A tryptophan, with its broad, flat indole ring, is the most distinctive residue of this site on a LysM peptidoglycan-binding domain-containing protein from Pseudonocardia. It lies in a helix, and the site also takes in a helical stretch bearing valines and a glutamate, followed by a loop. The binder is a nanobody.

Target sequence: MMSAGAVVGLGSVAEAAGGATARSAVPAATAEVTVRTGDTMWDVARRSAPGVDVSAVVERIVADNGLSTVSLRPGQILRVPAG

Starting nanobody: QVQLVETGGGLVQPGGSLRLSCTASGFTISGKLMTWYRQAPGKQRELVAVILTRLGLTNYTDSVRGRFTISRDNTKNMVYLQMNSLKPEDTAVYYCNVLFSDSWGQGTQVTVSS

This is the structural model for those sequences.
């Protein structure tokens, strides 16, 4: 029932996390995750390394897992960057 | 200044083909996840295709898989969308962008009508 108006305004301030900045390097450490139903590669990448350039994270996932596609299937196991 | 300019839209009959072009300036597309989105009247903008420009790896929404092909030319800083076997439900304004960017170009209108 209550609107989160101040949060909405701060949402636009949170544009510092918008994709123009690649402020953090992709973490060297990794973990294994299971792809969920409906996950895209970029969903997994954002979840595994929030605030890191999504393209860089995807390239690292592709390399670490020997992938030839960015398509994912539910249940697929991926080694992903984890900080 | 970052700009994305979409061209190549038009009116085409069902079953026809169009090739859209996206010219990027102010940044290099290489190393990015580049996308095509579309927005039909009264609907939300939806992701159509994505390409990881360095490696050429692609993905598509199910409704266009097998009919649309995203590609790029990193040296010309351009992204393309080849659209074959067009259907009336493909009618929309098509936009090129970097994945998760809020900075949209004007788009290019594609109309599929008999």
């Amino acid at each position: 029932m209550m609107s989160a108006g101040a949060v909405v305004g701060l949402g636009s301030v949170a544009e510092a996390a918008g994709g123009a900045t690649a402020r953090s390097a992709v973490p060297a450490a990794t973990a294994e995750v299971t792809v969920r139903t409906g996950d895209t590669m970029w969903d997994v990448a954002r979840r595994s390394a929030p605030g890191v350039d999504v393209s860089a994270v995807v390239e690292r996932i592709v390399a670490d897992n020997g992938l030839s596609t960015v398509s994912l299937r539910p249940g697929q196991i991926l080694r992903v960057p984890a900080g | 200044q970052v700009q994305l300019v979409e061209t190549g839209g038009g009116l085409v009959q069902p079953g026809g083909s169009l090739r859209l072009s996206c010219t990027a300036s102010g940044f290099t597309i290489s190393g990015k996840l580049m996308t095509w989105y579309r927005q039909a009247p009264g609907k939300q903008r939806e992701l159509v295709a994505v390409i990881l420009t360095r490696l050429g790896l692609t993905n598509y929404t199910d409704s266009v898989r097998g009919r649309f092909t995203i590609s790029r030319d990193n040296t010309k800083n351009m992204v393309y969308l080849q659209m074959n076997s067009l259907k009336p439900e493909d009618t929309a304004v098509y936009y090129c962008n970097v994945l998760f960017s809020d900075s949209w170009g004007q788009g290019t209108q594609v109309t599929v009508s008999s």

All structures here are models, and every verdict on binding is a prediction drawn from the modeled interface, not a measurement. Residues are numbered sequentially along each chain, not by an antibody scheme.

At the outset, nanobody residues Leu47, Val50, Leu99 and Phe100 gather around the target's Trp42. Leu33 of CDR1 rests on target Val54 and Ser55, while CDR2 runs from target Glu59, which forms a salt bridge with the nanobody's Arg54, past Val62 to the loop ending at Ser71. Each variant is made from and compared with the parent sequence, meaning the best design so far.

The first variant combines Leu57Met in CDR2 with Phe100Tyr in CDR3, and is expected to help binding. Met57 lies against target Val62, Ser68, Thr69 and Val70, as the leucine did, and Tyr100 keeps the phenylalanine's place against Trp42, Arg46 and Val54. The pose shifts, but with the same partners the contacts do not explain the gain, and neither change can be credited alone. This variant becomes the parent sequence.

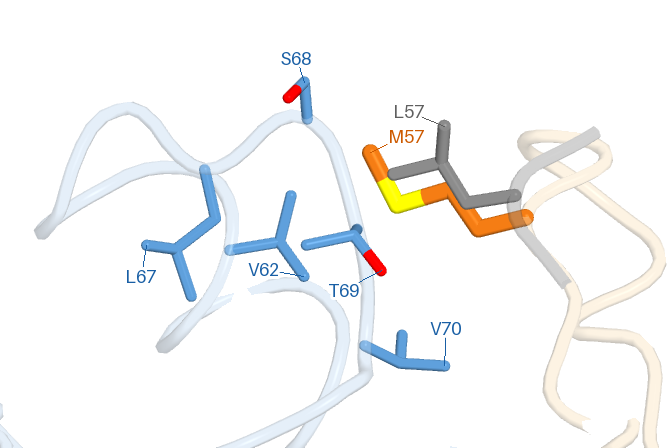
Leu57Met beside target Val62 and Ser68 to Val70, with the old side chain gray, the new one orange and target residues blue. Here and below, any dashes link polar atoms that lie close in one sampled model; the discussion ignores those that don't recur across predictions.

Lys32His in CDR1, together with Val50Glu in CDR2, is expected to hurt badly. Lys32 only grazed target Ser55, whereas Val50 sat against Trp42, and the variant has no reliable pose. A carboxylate may be poorly suited to a place beside the indole, although the histidine could share the blame.

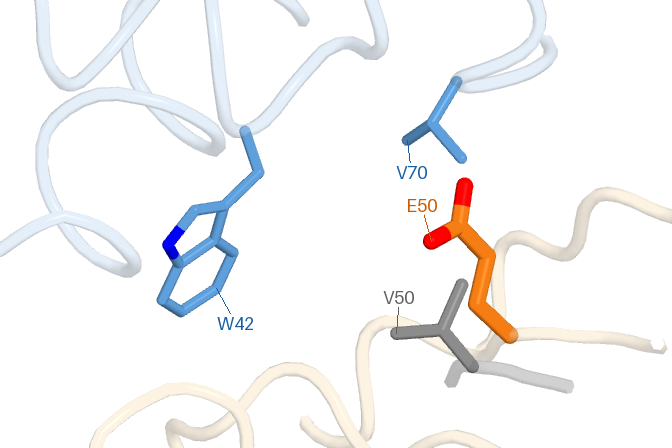
Val50Glu with target Trp42 and Val70.

Leu55Ile, in CDR2, is expected to hurt a great deal. The leucine makes only glancing contact with target Val62, yet its isomer leaves the model without a dependable pose. So small a contact hardly explains the loss; perhaps branching next to the backbone disfavors the shape of this loop.

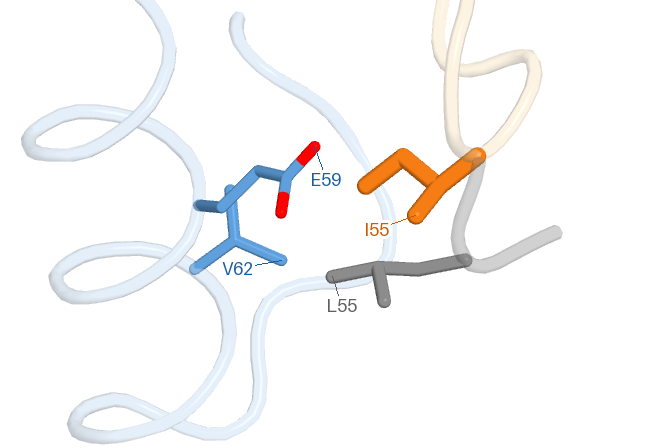
Leu55Ile near target Glu59 and Val62.

With Tyr100Ile, the change is expected to hurt severely. The tyrosine ring lay against target Trp42, Arg46 and Val54, and no convincing pose is found without it. Isoleucine is hydrophobic, but probably lacks the reach and flat surface to span these neighbors.

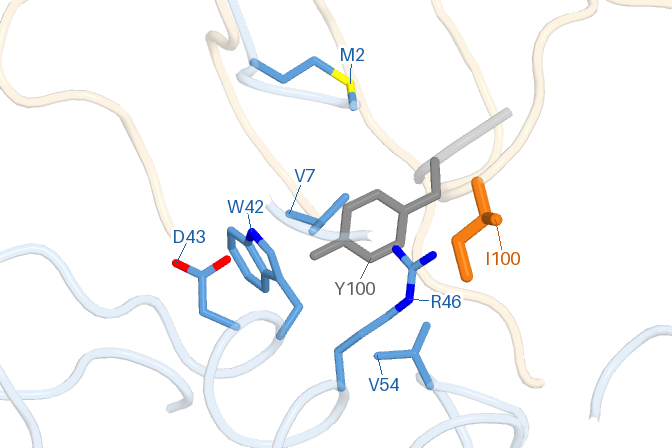
Tyr100Ile, laid onto the parent's pose, with target Trp42, Arg46 and Val54.

Tyr100Trp is expected to make little difference. Trp100 keeps the tyrosine's partners, suggesting that another aromatic ring can do the same job. As the pose shifts, the backbone of nanobody Gly31 gains a hydrogen bond to target Ser55, Leu52 meets Ser55, and Leu55 meets Glu59. These additions bring no clear predicted benefit, and Tyr100 stays.

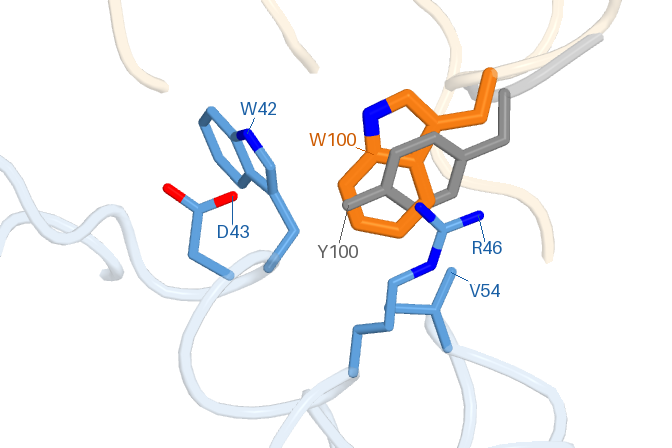
Tyr100Trp with target Trp42, Arg46 and Val54, the parent laid onto the new pose.

Tyr100Gly is expected to hurt greatly. Glycine has no side chain to offer target Trp42, Arg46 or Val54, and the complex can no longer be placed with confidence. The lost packing is the likely cause, possibly compounded by a more flexible CDR3.

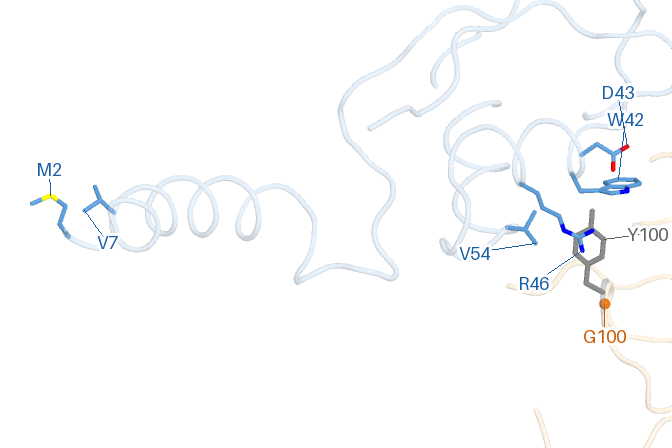
Tyr100Gly with target Trp42, Arg46 and Val54.

In CDR2, Asn59Ile is expected to hurt substantially. The asparagine touches target Ser71 and forms a hydrogen bond with it, which an isoleucine side chain cannot do. No trustworthy pose remains, suggesting that this edge of the site calls for a polar partner.

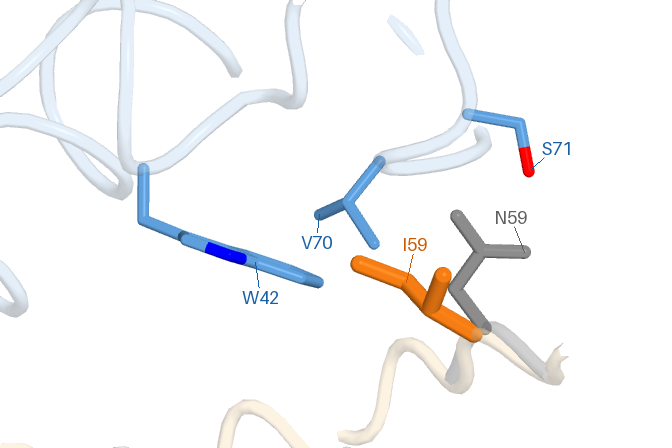
Asn59Ile, laid onto the parent's pose, with target Trp42, Val70 and Ser71.

The Tyr100Glu variant is expected to hurt binding. In a shifted pose, Glu100 forms a salt bridge with target Arg46 but gives up the ring's packing against Trp42, Arg46 and Val54. The charge pair may explain why the loss is smaller than with isoleucine or glycine, but it apparently cannot replace an aromatic surface.

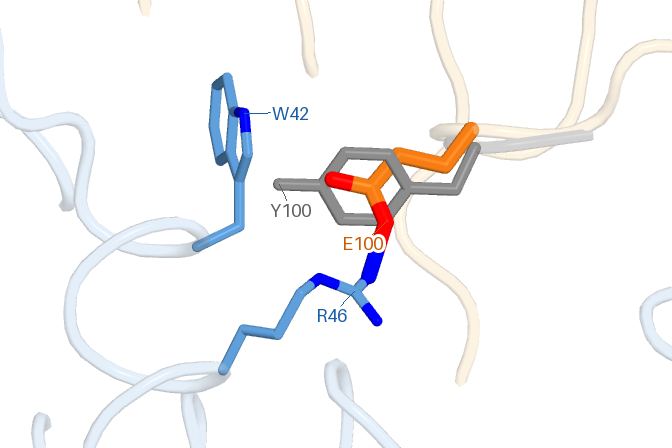
Tyr100Glu with target Trp42 and Arg46, the parent laid onto the new pose.

Thr58Val, in CDR2, is expected neither to help nor to hurt appreciably. The threonine brushes target Thr69 and Val70; the similarly shaped valine brushes only Val70, and the pose shifts. The hydroxyl seems to matter little at this peripheral position, and the parent sequence keeps Thr58.

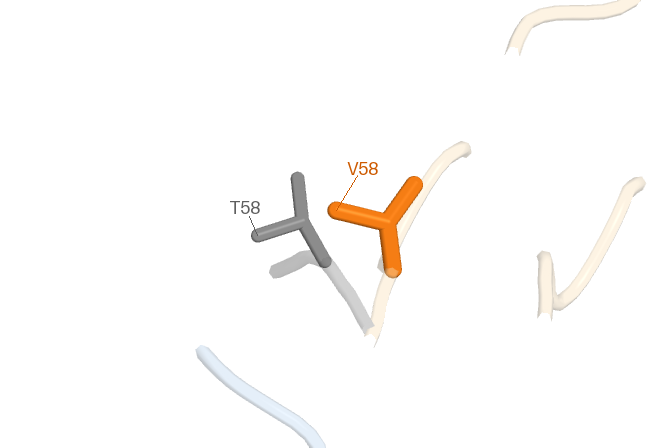
Thr58Val, with no target residue close enough to be drawn.

Tyr100Leu is expected to hurt considerably. The tyrosine's contacts with target Trp42, Arg46 and Val54 give way to an uncertain pose. Since leucine fares as isoleucine did, the missing ring is a likelier explanation than where the side chain branches.

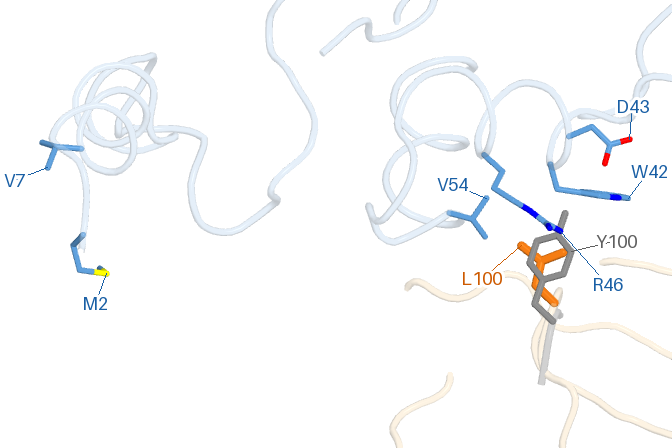
Tyr100Leu with target Trp42, Arg46 and Val54.

Leu55Trp is expected to help. Where leucine scarcely reached target Val62, the tryptophan packs against both Val62 and Glu59 in a shifted pose. Its large ring plausibly covers the valine and the hydrocarbon part of the glutamate and, unlike isoleucine, it does not branch next to the backbone. Trp55 joins the parent sequence.

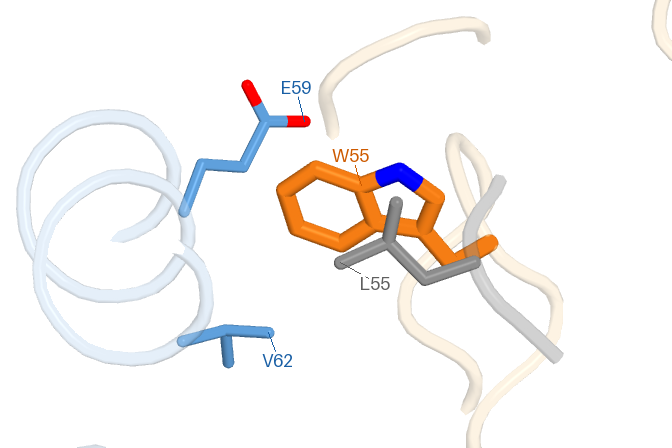
Leu55Trp with target Glu59 and Val62.

Shortening a CDR2 side chain with Leu52Val is expected to hurt sharply. Leu52 lies against target Glu59 and Val70, and the valine variant has no well-defined pose. Being a carbon shorter, valine may be unable to bridge the helix and the loop.

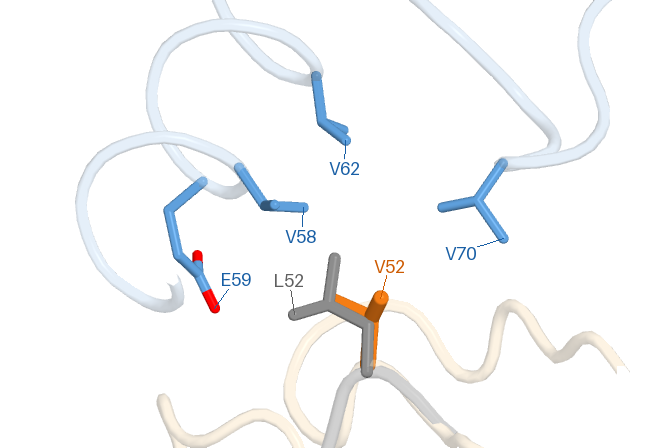
Leu52Val among target Val58, Glu59, Val62 and Val70.

In CDR1, Gly31Arg is expected to help greatly. Glycine barely reached target Ser55 and Glu59, whereas arginine lies along Glu59 and forms a salt bridge with it as the pose shifts. The nanobody's Arg54 pairs with the same glutamate, so the gain probably comes from engaging this carboxylate from both CDR1 and CDR2. Arg31 is carried forward.

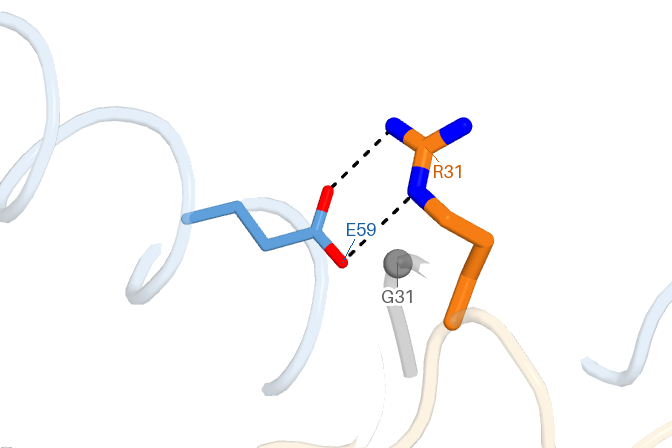
Gly31Arg with target Glu59.

Val50Ala is expected to hurt markedly. The valine presses against target Trp42, and trimming it to a methyl group leaves no reliable pose. Read alongside the variant containing Glu50, this suggests that the indole needs a nonpolar neighbor large enough to reach it.

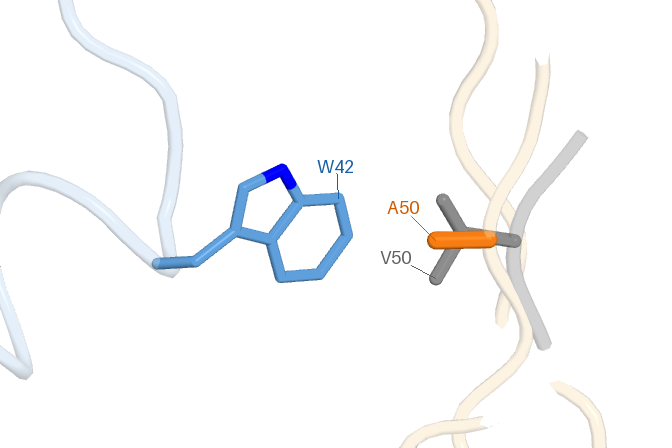
Val50Ala with target Trp42.

Together, Lys32Ile and Thr58Tyr are expected to hurt badly. In the parent sequence Lys32 now donates a hydrogen bond to the backbone of target Gly11, while Thr58 just skims Val70. The variant cannot be positioned confidently. Isoleucine cannot supply the lysine's bond, and tyrosine may be too bulky where valine was tolerated, but the two effects cannot be separated.

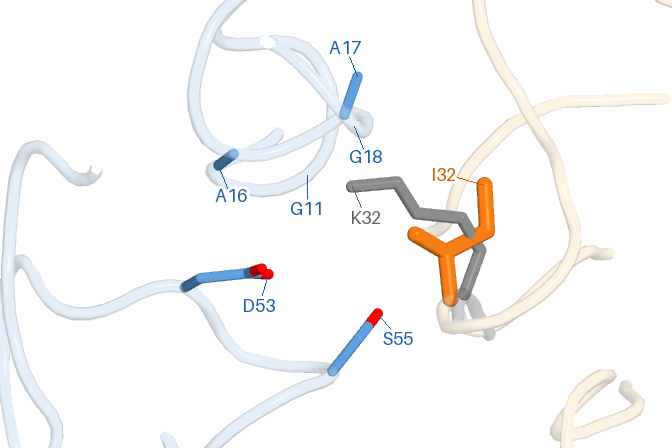
Lys32Ile, laid onto the parent's pose, near target Gly11, Asp53 and Ser55.

Tyr100Met is expected to hurt a great deal. Methionine still reaches target Arg46 and Val54 but loses Trp42, and in the shifted pose nanobody Leu33 also loses its contact with Val54. A flexible chain seems a poor substitute for a ring that lies against the indole and may help seat the rest of the interface.

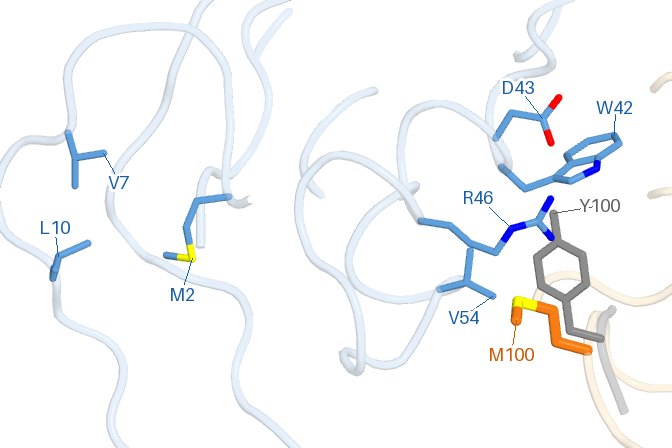
Tyr100Met with target Trp42, Arg46 and Val54.

The pair Leu33Asn and Leu52Trp is expected to hurt severely. Leu33 contacts target Trp42, Val54, Ser55 and Val58, with a backbone hydrogen bond to Ser55, and Leu52 by now contacts Val58, Glu59 and Val70. No convincing pose survives. Asparagine puts a polar amide in largely nonpolar surroundings, and tryptophan may overfill a space suited to leucine; either or both could be responsible.

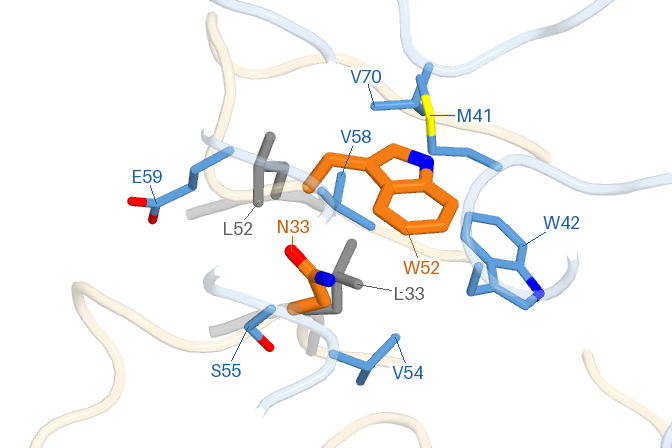
Leu33Asn and Leu52Trp, laid onto the parent's pose, with target Trp42, Val54, Ser55, Val58, Glu59 and Val70.

Arg54Pro, in CDR2, is expected to hurt heavily. The arginine packs against target Glu59 and forms a salt bridge with it, and the proline variant has no dependable pose. Proline both removes the charge and constrains the backbone, so the loss may reflect a distorted loop as well as the missing salt bridge.

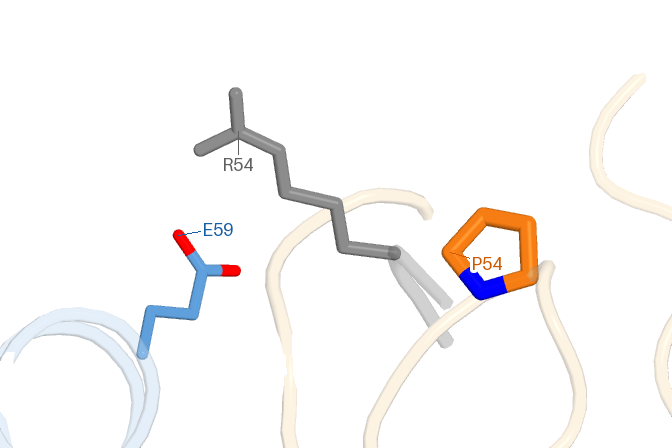
Arg54Pro, laid onto the parent's pose, with target Glu59.

The best design overall carries Gly31Arg, Leu55Trp, Leu57Met and Phe100Tyr. Its interface is modeled with confidence, and it is expected to bind far better than the starting nanobody.

Final nanobody: QVQLVETGGGLVQPGGSLRLSCTASGFTISRKLMTWYRQAPGKQRELVAVILTRWGMTNYTDSVRGRFTISRDNTKNMVYLQMNSLKPEDTAVYYCNVLYSDSWGQGTQVTVSS

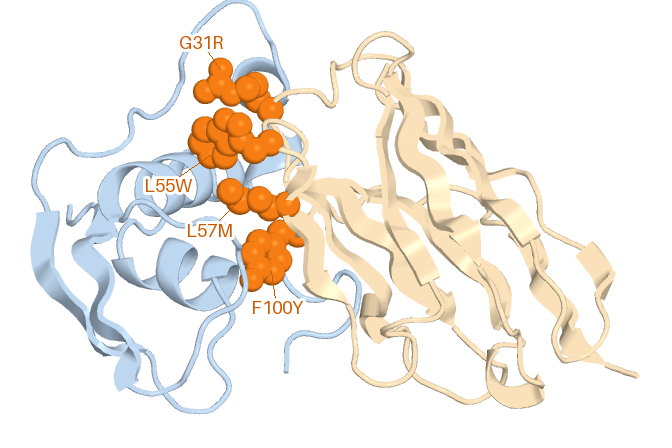
The whole final complex, with the target pale blue, the nanobody pale orange and the side chains that differ from the start shown as orange spheres.

For this target, the predictions favor nonpolar packing around Trp42 and the nearby valines, with positive charge directed at Glu59. At nanobody position 100 they favor an aromatic ring against target Trp42, Arg46 and Val54: tyrosine and tryptophan serve about equally, while aliphatic residues, glycine and glutamate fall short. Nanobody Val50, Leu33 and Leu99 complete the packing around the indole, although Leu33 is changed only as part of a pair and Leu99 is untested.

Toward target Glu59, the predictions favor arginines at nanobody positions 31 and 54, a tryptophan at 55 that also covers Val62, and a leucine at 52 that reaches across to Val70. Along the target's loop, methionine at 57 supplies packing and asparagine at 59 a hydrogen bond to Ser71, while position 58 accepts threonine or valine. Lys32, which bonds to the backbone of target Gly11, is prudent to keep, though its role is never isolated. The changes to avoid, on these predictions, are losing the ring at 100, shrinking the side chain at 50 or 52, and placing isoleucine at 55 or 59 or proline at 54.